Fitting a minibinder to a bacterial Smr protein/MutS2

This site on the bacterial Smr protein/MutS2 mixes greasy side chains with charged ones, many of them acidic, across helices and proline-rich loops. A binder has to cover the nonpolar surface without cutting polar groups off from water or a partner.

Target sequence: MPLPPDAGGPPGDPPFEDPVPLPMDGTLDLHAFRPSEVGDLVPEWLAACRATGLRELRIVHGKGTGALRRSVEAILARHPDVAAFRPAGEDAGGWGATLVSLKAD

Starting binder, 83 residues: SEEEREYYAKEARELLEKAEELLKKAPKSGAVSELKVKRRHLRFQLEEAVEKGVSVEKVVERLKEVVELAEELVEEAERLARQ

A model of the two together, with the target as the first chain:
Amino acid sequence: MPLPPDAGGPPGDPPFEDPVPLPMDGTLDLHAFRPSEVGDLVPEWLAACRATGLRELRIVHGKGTGALRRSVEAILARHPDVAAFRPAGEDAGGWGATLVSLKAD
Amino acid sequence: SEEEREYYAKEARELLEKAEELLKKAPKSGAVSELKVKRRHLRFQLEEAVEKGVSVEKVVERLKEVVELAEELVEEAERLARQ
Repeated sequence: MPLPPDAGGPPGDPPFEDPVPLPMDGTLDLHAFRPSEVGDLVPEWLAACRATGLRELRIVHGKGTGALRRSVEAILARHPDVAAFRPAGEDAGGWGATLVSLKAD
Repeated sequence: SEEEREYYAKEARELLEKAEELLKKAPKSGAVSELKVKRRHLRFQLEEAVEKGVSVEKVVERLKEVVELAEELVEEAERLARQ
């Protein structure tokens, strides 16, 4: 049965808190995305960051089995705008995150 | 209610498809890349809200904003191509 749209009526469901905004701070937390999207997502995010002038970035992938980390590393290794990448230090996520430096151009 | 959530979830999925179509049409740019990432994030949040049985109305609102911005980028690109 189709329900009429009711722009003011209270739903029976508890409200979802406001969707978490994607931070514009140069950190990408892959836990907020489907793992299957990583191959497309990471290059898209790098391009967005580069366009806003960010050059020192961090990708949070978790420690897990290492599969997501290896996928991220493979993407970064072949990406033309990436100058370098390395595991984060303990204060930046350690083996659960990868630091990325983009080329200056 | 579950019926209302399903109704708005269907609308959100239609908006996700429309945004994807528009962003494929738009020329590559930083703004397009940002909207592509935002769309993916909102799809994840939709799936999470549906799984948790919570309202999806705010996700719909955010997706309408993404579609509107994507439409503006496509229209601007088309305007420039005619000059």

All structures and outcomes here are computed predictions, and none has been checked by experiment.

The binder meets the target mainly through its second helix. There, binder V37 lies among target L22, F33, L41, E44 and W45, with binder R40, H41 and F44 following along the same face. Each candidate is made from the best design so far, called the working design, and compared with it.

Q: What happens with H to F at position 41, in the binder's second helix?

A: The candidate ranks worse. Histidine rests against target L22, A32 and F33, while phenylalanine leaves A32 and adds target V20, P21 and P23. Binder V37 also loses target F33, and binder R40 loses its salt bridge to target D40, so the larger ring may unsettle its neighbours.

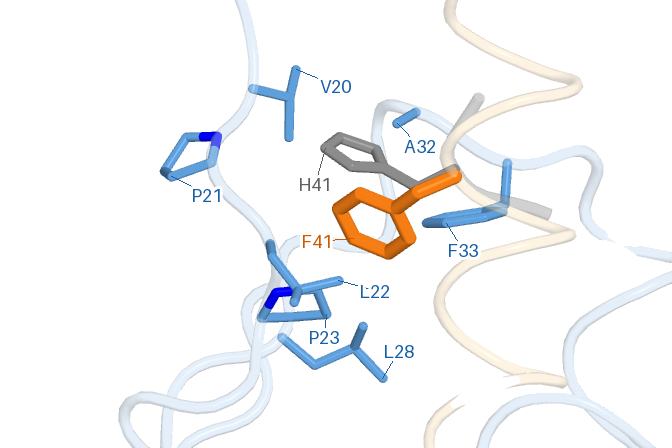
H to F at 41 near target L22, A32 and F33, with the old side chain gray, the new one orange and target residues blue. In every panel, a dashed line is a polar contact in that particular model; some don't hold up in repeat predictions, and the text doesn't count them.

Q: How about K to R at position 52, in the second helix, with V to R at position 54, in the following loop?

A: Predicted binding is improved, and both edits enter the working design. Position 52 has no lasting target contact either way, and position 54 trades target P14 and F16 for a glancing contact with E17. Elsewhere, binder S33 gains a hydrogen bond to target E44, binder R40 loses its salt bridge to that residue, and binder F44 reaches target R34. Added positive charge may suit the acidic target, but neither edit can be credited alone.

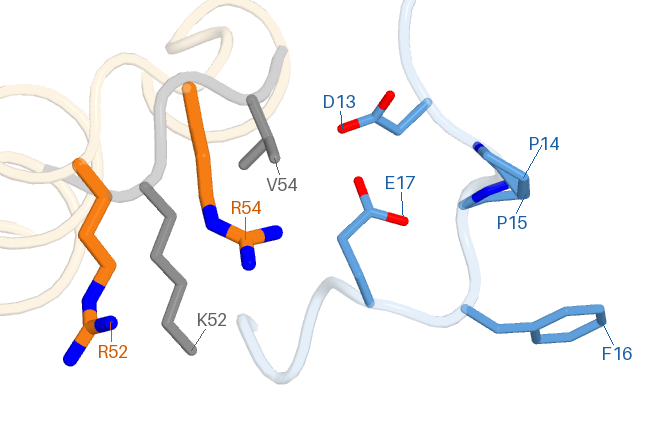
K to R at 52 and V to R at 54, with target P14, F16 and E17.

Q: What follows from K to L at position 36 and F to H at position 44, both in the second helix?

A: The candidate ranks far worse. Binder K36 normally lies against target E44, and binder F44 covers target H31, A32, F33 and R34. The edited binder cannot be placed reliably, so its contacts offer no explanation.

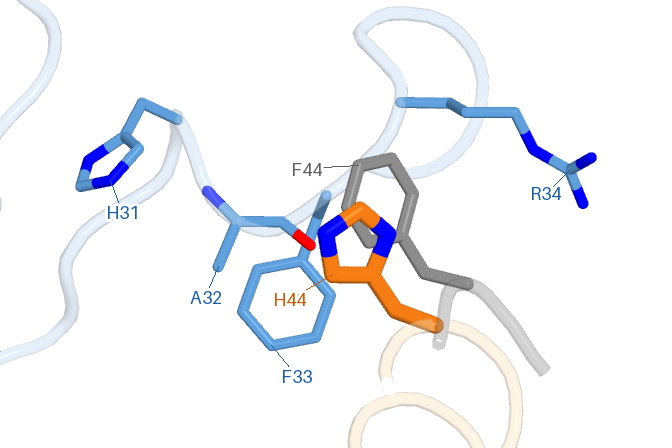
F to H at 44, beside target H31 through R34.

Q: What does K to E at position 36 do?

A: Predicted affinity falls sharply. Glutamate still sits against target E44, as lysine does, and binder R40 loses contact with target L41. Repulsion between neighbouring acids is a likely cause.

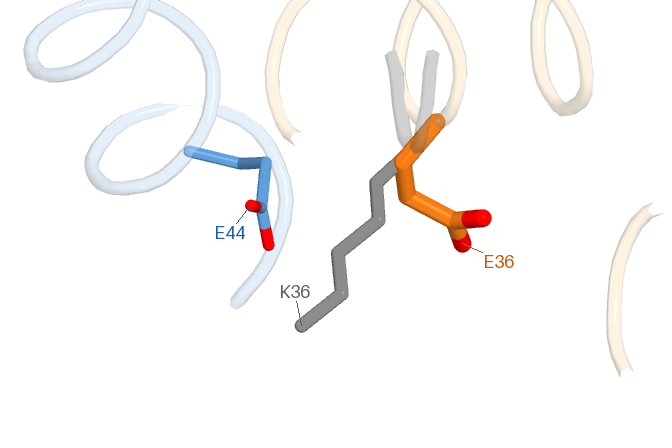
K to E at 36, beside target E44.

Q: How does F to W at position 44 fare?

A: It is expected to give a much weaker binder. Of the target stretch from H31 to R34 that phenylalanine covers, tryptophan keeps only A32, and binder V37 loses target F33. The double ring probably fits this surface poorly.

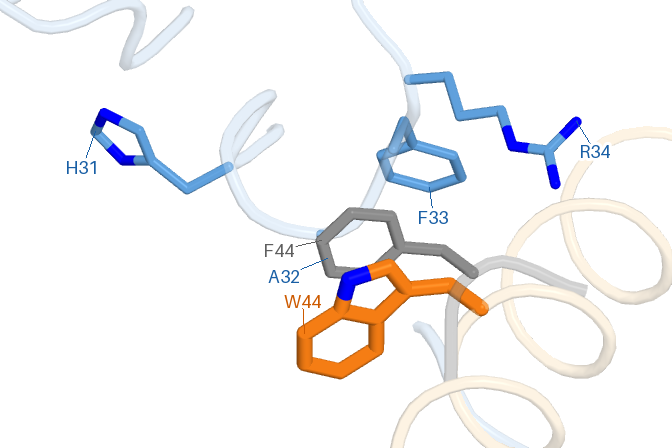
F to W at 44, with target H31 through R34.

Q: And F to I at position 44?

A: Predicted binding is greatly reduced. No dependable bound arrangement emerges, so we can only infer that a branched side chain, though nonpolar, cannot replace the flat ring against target A32 and F33.

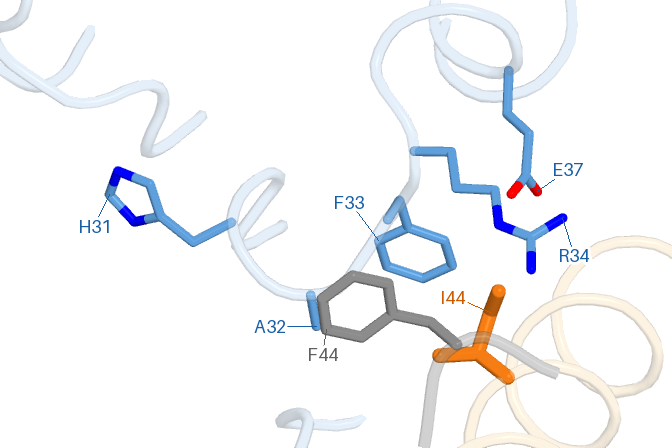
F to I at 44, with target H31 through R34 and E37.

Q: What comes of E to M at position 4, in the first helix, with H to V at position 41?

A: The pair ranks far worse. Position 4 loses a faint contact with target D6, while position 41 keeps target L22 and F33 but exchanges A32 for V20. The binder shifts, breaking the hydrogen bond from its S33 to target E44. Valine may fill the histidine's place poorly, though the two edits are not separated.

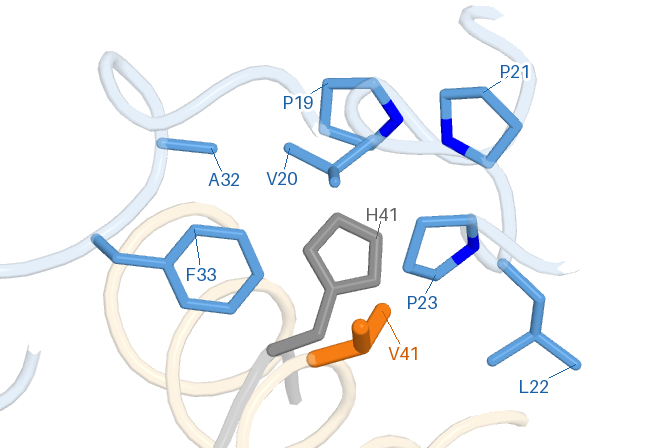
H to V at 41, near target V20, L22, A32 and F33.

Q: What is the effect of K to Y at position 36?

A: It is predicted to weaken binding greatly. A flexible, positive side chain beside target E44 becomes a bulky, neutral one. The lost charge may matter, but the modelled placement is too uncertain to tell.

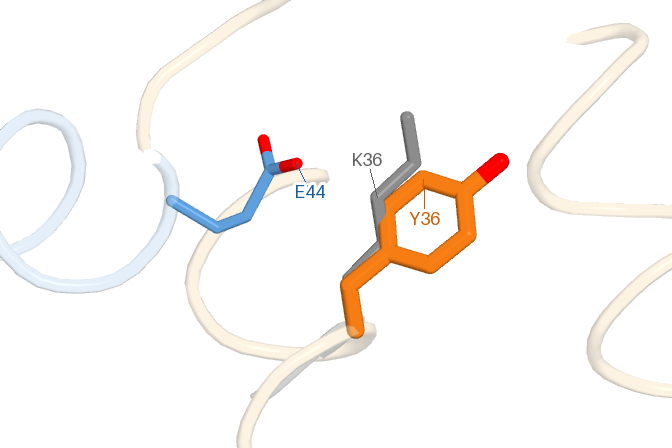
K to Y at 36 beside target E44, with the candidate laid onto the earlier design's pose.

Q: What about R to V at position 54 with K to R at position 58, in the third helix?

A: Predicted affinity falls steeply. Valine leaves target E17 and regains F16. At position 58, the lysine's salt bridge to target D18 gives way to a marginal contact with target P19. Binder S33 also loses its hydrogen bond. These losses may contribute, but neither edit is tested alone.

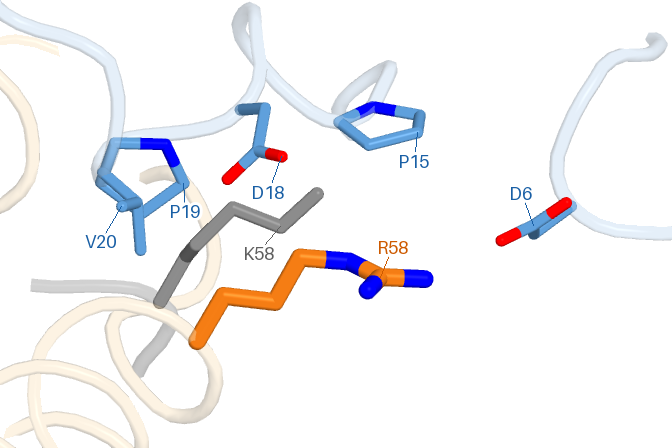
K to R at 58, near target D18, P19 and V20.

Q: Where does E to A at position 34, in the second helix, leave the design?

A: Predicted binding is essentially unchanged, and the edit is not kept. Glutamate leans on target M24, whereas alanine only grazes target A48, so the M24 contact seems dispensable.

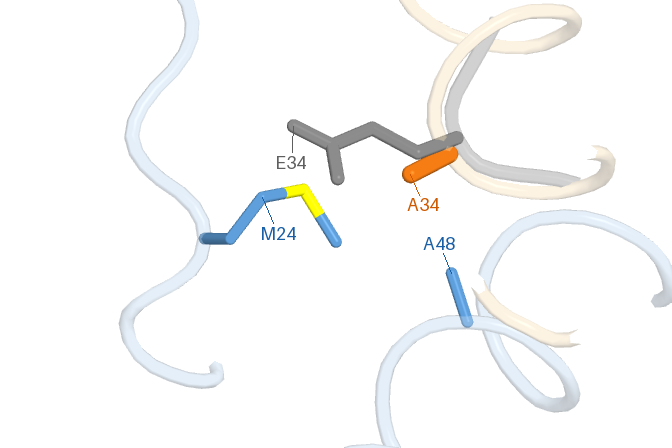
E to A at 34, with target M24 and A48.

Q: How do Y to R at position 7, in the first helix, and F to N at position 44 fare together?

A: This is expected to be a far weaker binder. Neither residue at position 7 holds a target contact. Asparagine replaces the ring's broad contact with hydrogen bonds to target E37 and the backbone of target A32. Such bonds may not repay the lost packing, since polar groups must give up water to form them.

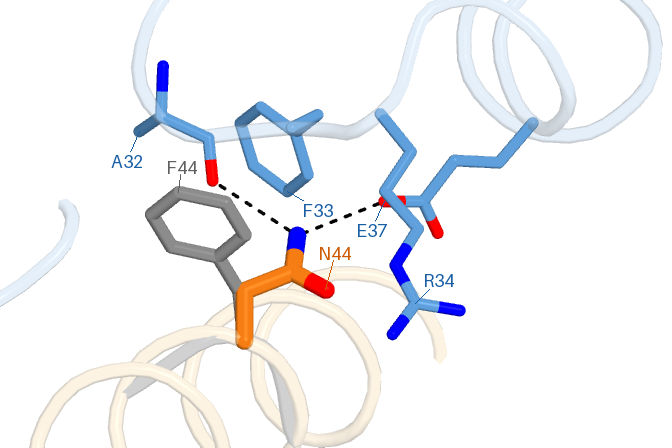
F to N at 44 near target A32 and E37, with the old binder laid onto the new pose.

Q: What happens with K to I at position 38 and H to Y at position 41, both in the second helix?

A: The candidate ranks far worse. Position 38 only skims target L22 before and after. Tyrosine keeps the histidine's partners and adds target V20 and P21, with a hydrogen bond to the V20 backbone, while binder F44 loses target R34. The contacts do not readily explain so large a drop.

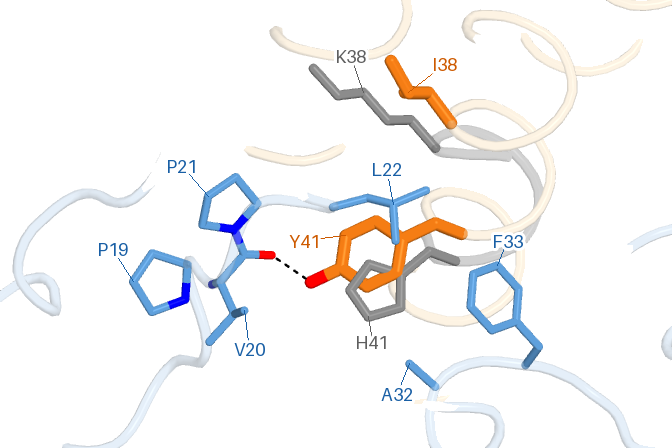
H to Y at 41 and K to I at 38, with target V20, P21, L22 and F33.

Q: What of H to Q at position 41 with F to Y at position 44?

A: Predicted binding is strongly reduced. Glutamine loses target A32 but hydrogen bonds to the backbone of target V20 and L22. Tyrosine keeps target A32 through R34 and loses H31. Burying the new polar groups may be costly, though either edit could be responsible.

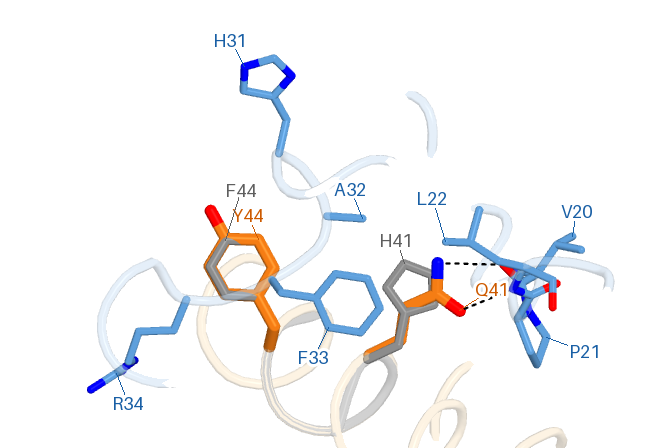
H to Q at 41 and F to Y at 44 near target V20, L22 and F33, with the old binder laid onto the new pose.

Q: What does S to Y at position 55, in the binder's loop, do?

A: It ranks about the same, so serine stays. Serine has no persistent partner in the working design, while tyrosine reaches target P10 as the binder shifts. An added contact need not bring a gain.

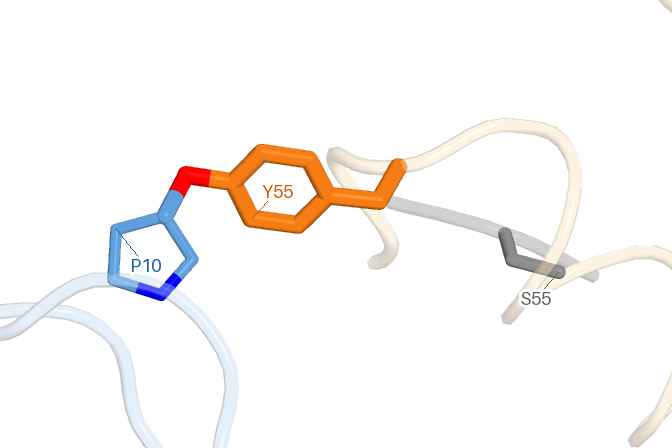
S to Y at 55 beside target P10, with the old binder laid onto the new pose.

Q: And R to G at position 54?

A: Predicted affinity holds roughly level, and arginine stays. A light touch on target E17 becomes one on F16, and binder R62 meets target P21. The arginine at 54 thus appears inessential, despite being part of an earlier improvement.

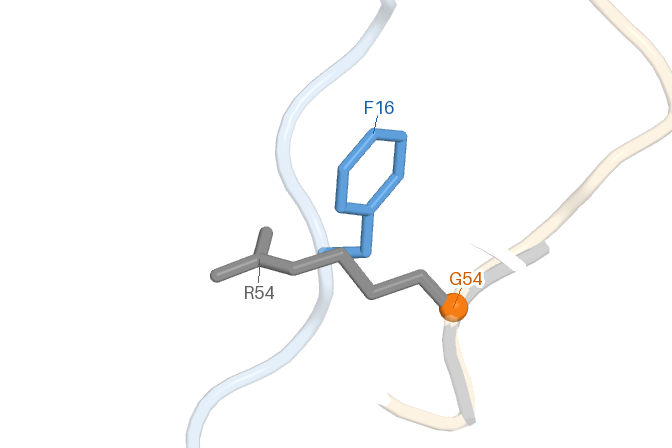
R to G at 54 near target F16, with the old binder laid onto the new pose.

Q: How does R to P at position 62, in the third helix, turn out?

A: Predicted binding is about unchanged, and the edit is set aside. Arginine has no stable target contact, and proline just brushes target P19. Proline often disrupts helices, and the contacts do not show why it is tolerated here.

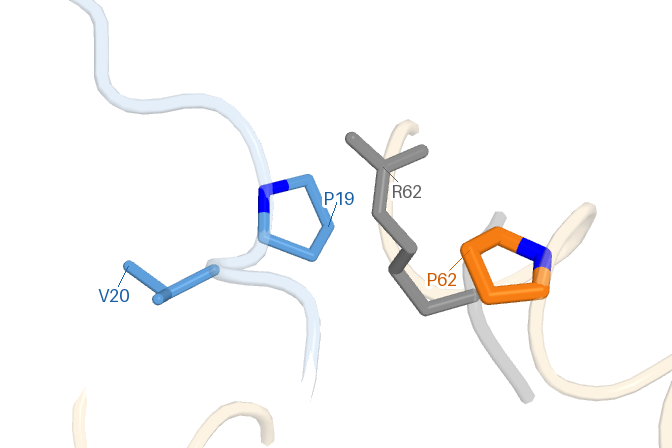
R to P at 62, near target P19 and V20.

Q: What results from Y to A at position 7 with F to G at position 44?

A: Together they are predicted to weaken binding severely. Position 7 still lacks a regular partner, and glycine retains only a trace of contact with target A32. The binder moves, its S33 leaving target E44 and its V37 leaving target F33. Removal of the ring at 44 is the likelier cause, though it is not isolated.

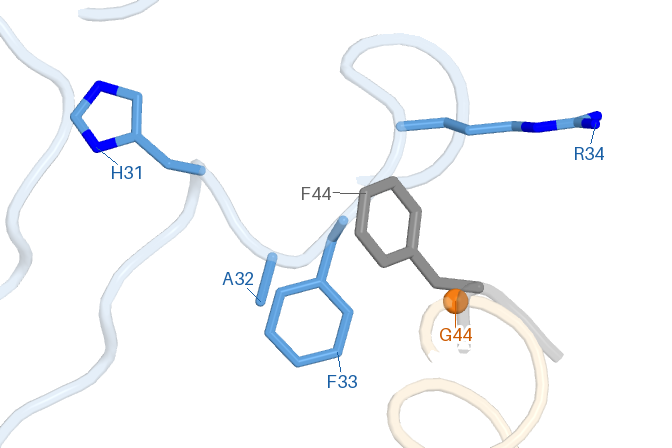
F to G at 44, with target H31 through R34.

Q: What happens with R to Y at position 40, in the second helix?

A: Predicted affinity rises, and the edit joins the working design. Arginine touches target F33 and L41 and forms a salt bridge with target E37, whereas tyrosine lies against the same residues without a charge. Binder K36 gains a salt bridge to target E44, while binder E47 loses one to target R34. The ring may cover this partly nonpolar patch well enough to outweigh the lost ion pairs.

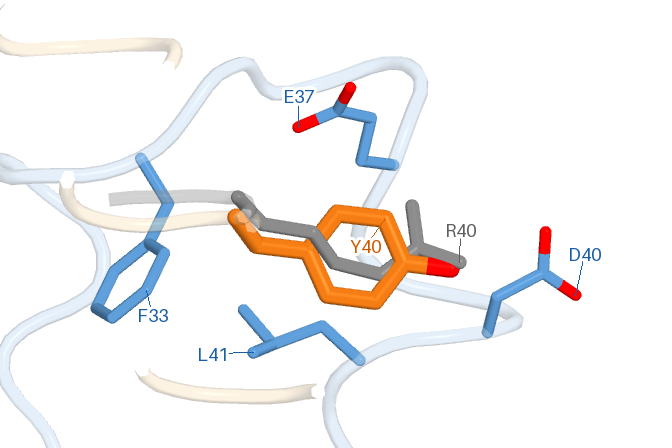
R to Y at 40, with target F33, E37, D40 and L41.

The best design overall carries R to Y at position 40, K to R at position 52 and V to R at position 54. It ranks far better than the start, and its interface is modelled with confidence.

Final sequence: SEEEREYYAKEARELLEKAEELLKKAPKSGAVSELKVKRYHLRFQLEEAVERGRSVEKVVERLKEVVELAEELVEEAERLARQ

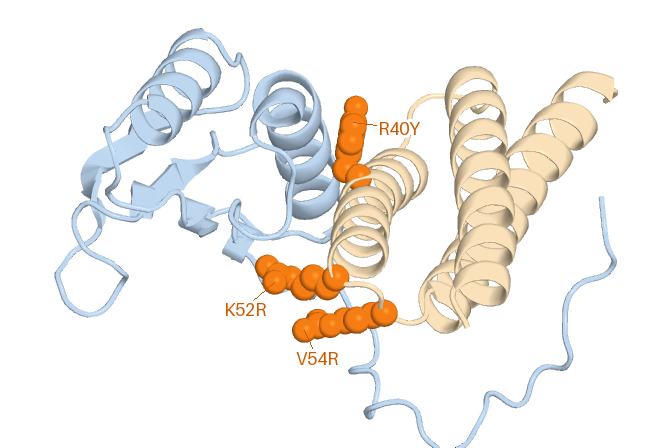
The whole final complex, with the target pale blue, the binder pale orange and side chains that differ from the start as orange spheres.

The predictions favor a helix that presents V37, Y40, H41 and F44 to the surface around target F33. Binder position 37 holds a compact nonpolar side chain, although no alternative is tried, and position 40 prefers tyrosine to arginine. Position 41 does best with histidine and position 44 with phenylalanine. Every candidate that replaces either ranks lower, though many carry a second edit.

Around that core, the favored design places binder S33 and a positive K36 at target E44, binder R43 at target E37, and binder K58 near target D18. Binder positions 34, 54, 55 and 62 tolerate the single edits tried. The predictions argue against an acid or a bulky ring at 36, against a larger ring or a branched side chain at 44, and against trading the fit at 41 and 44 for extra hydrogen bonds.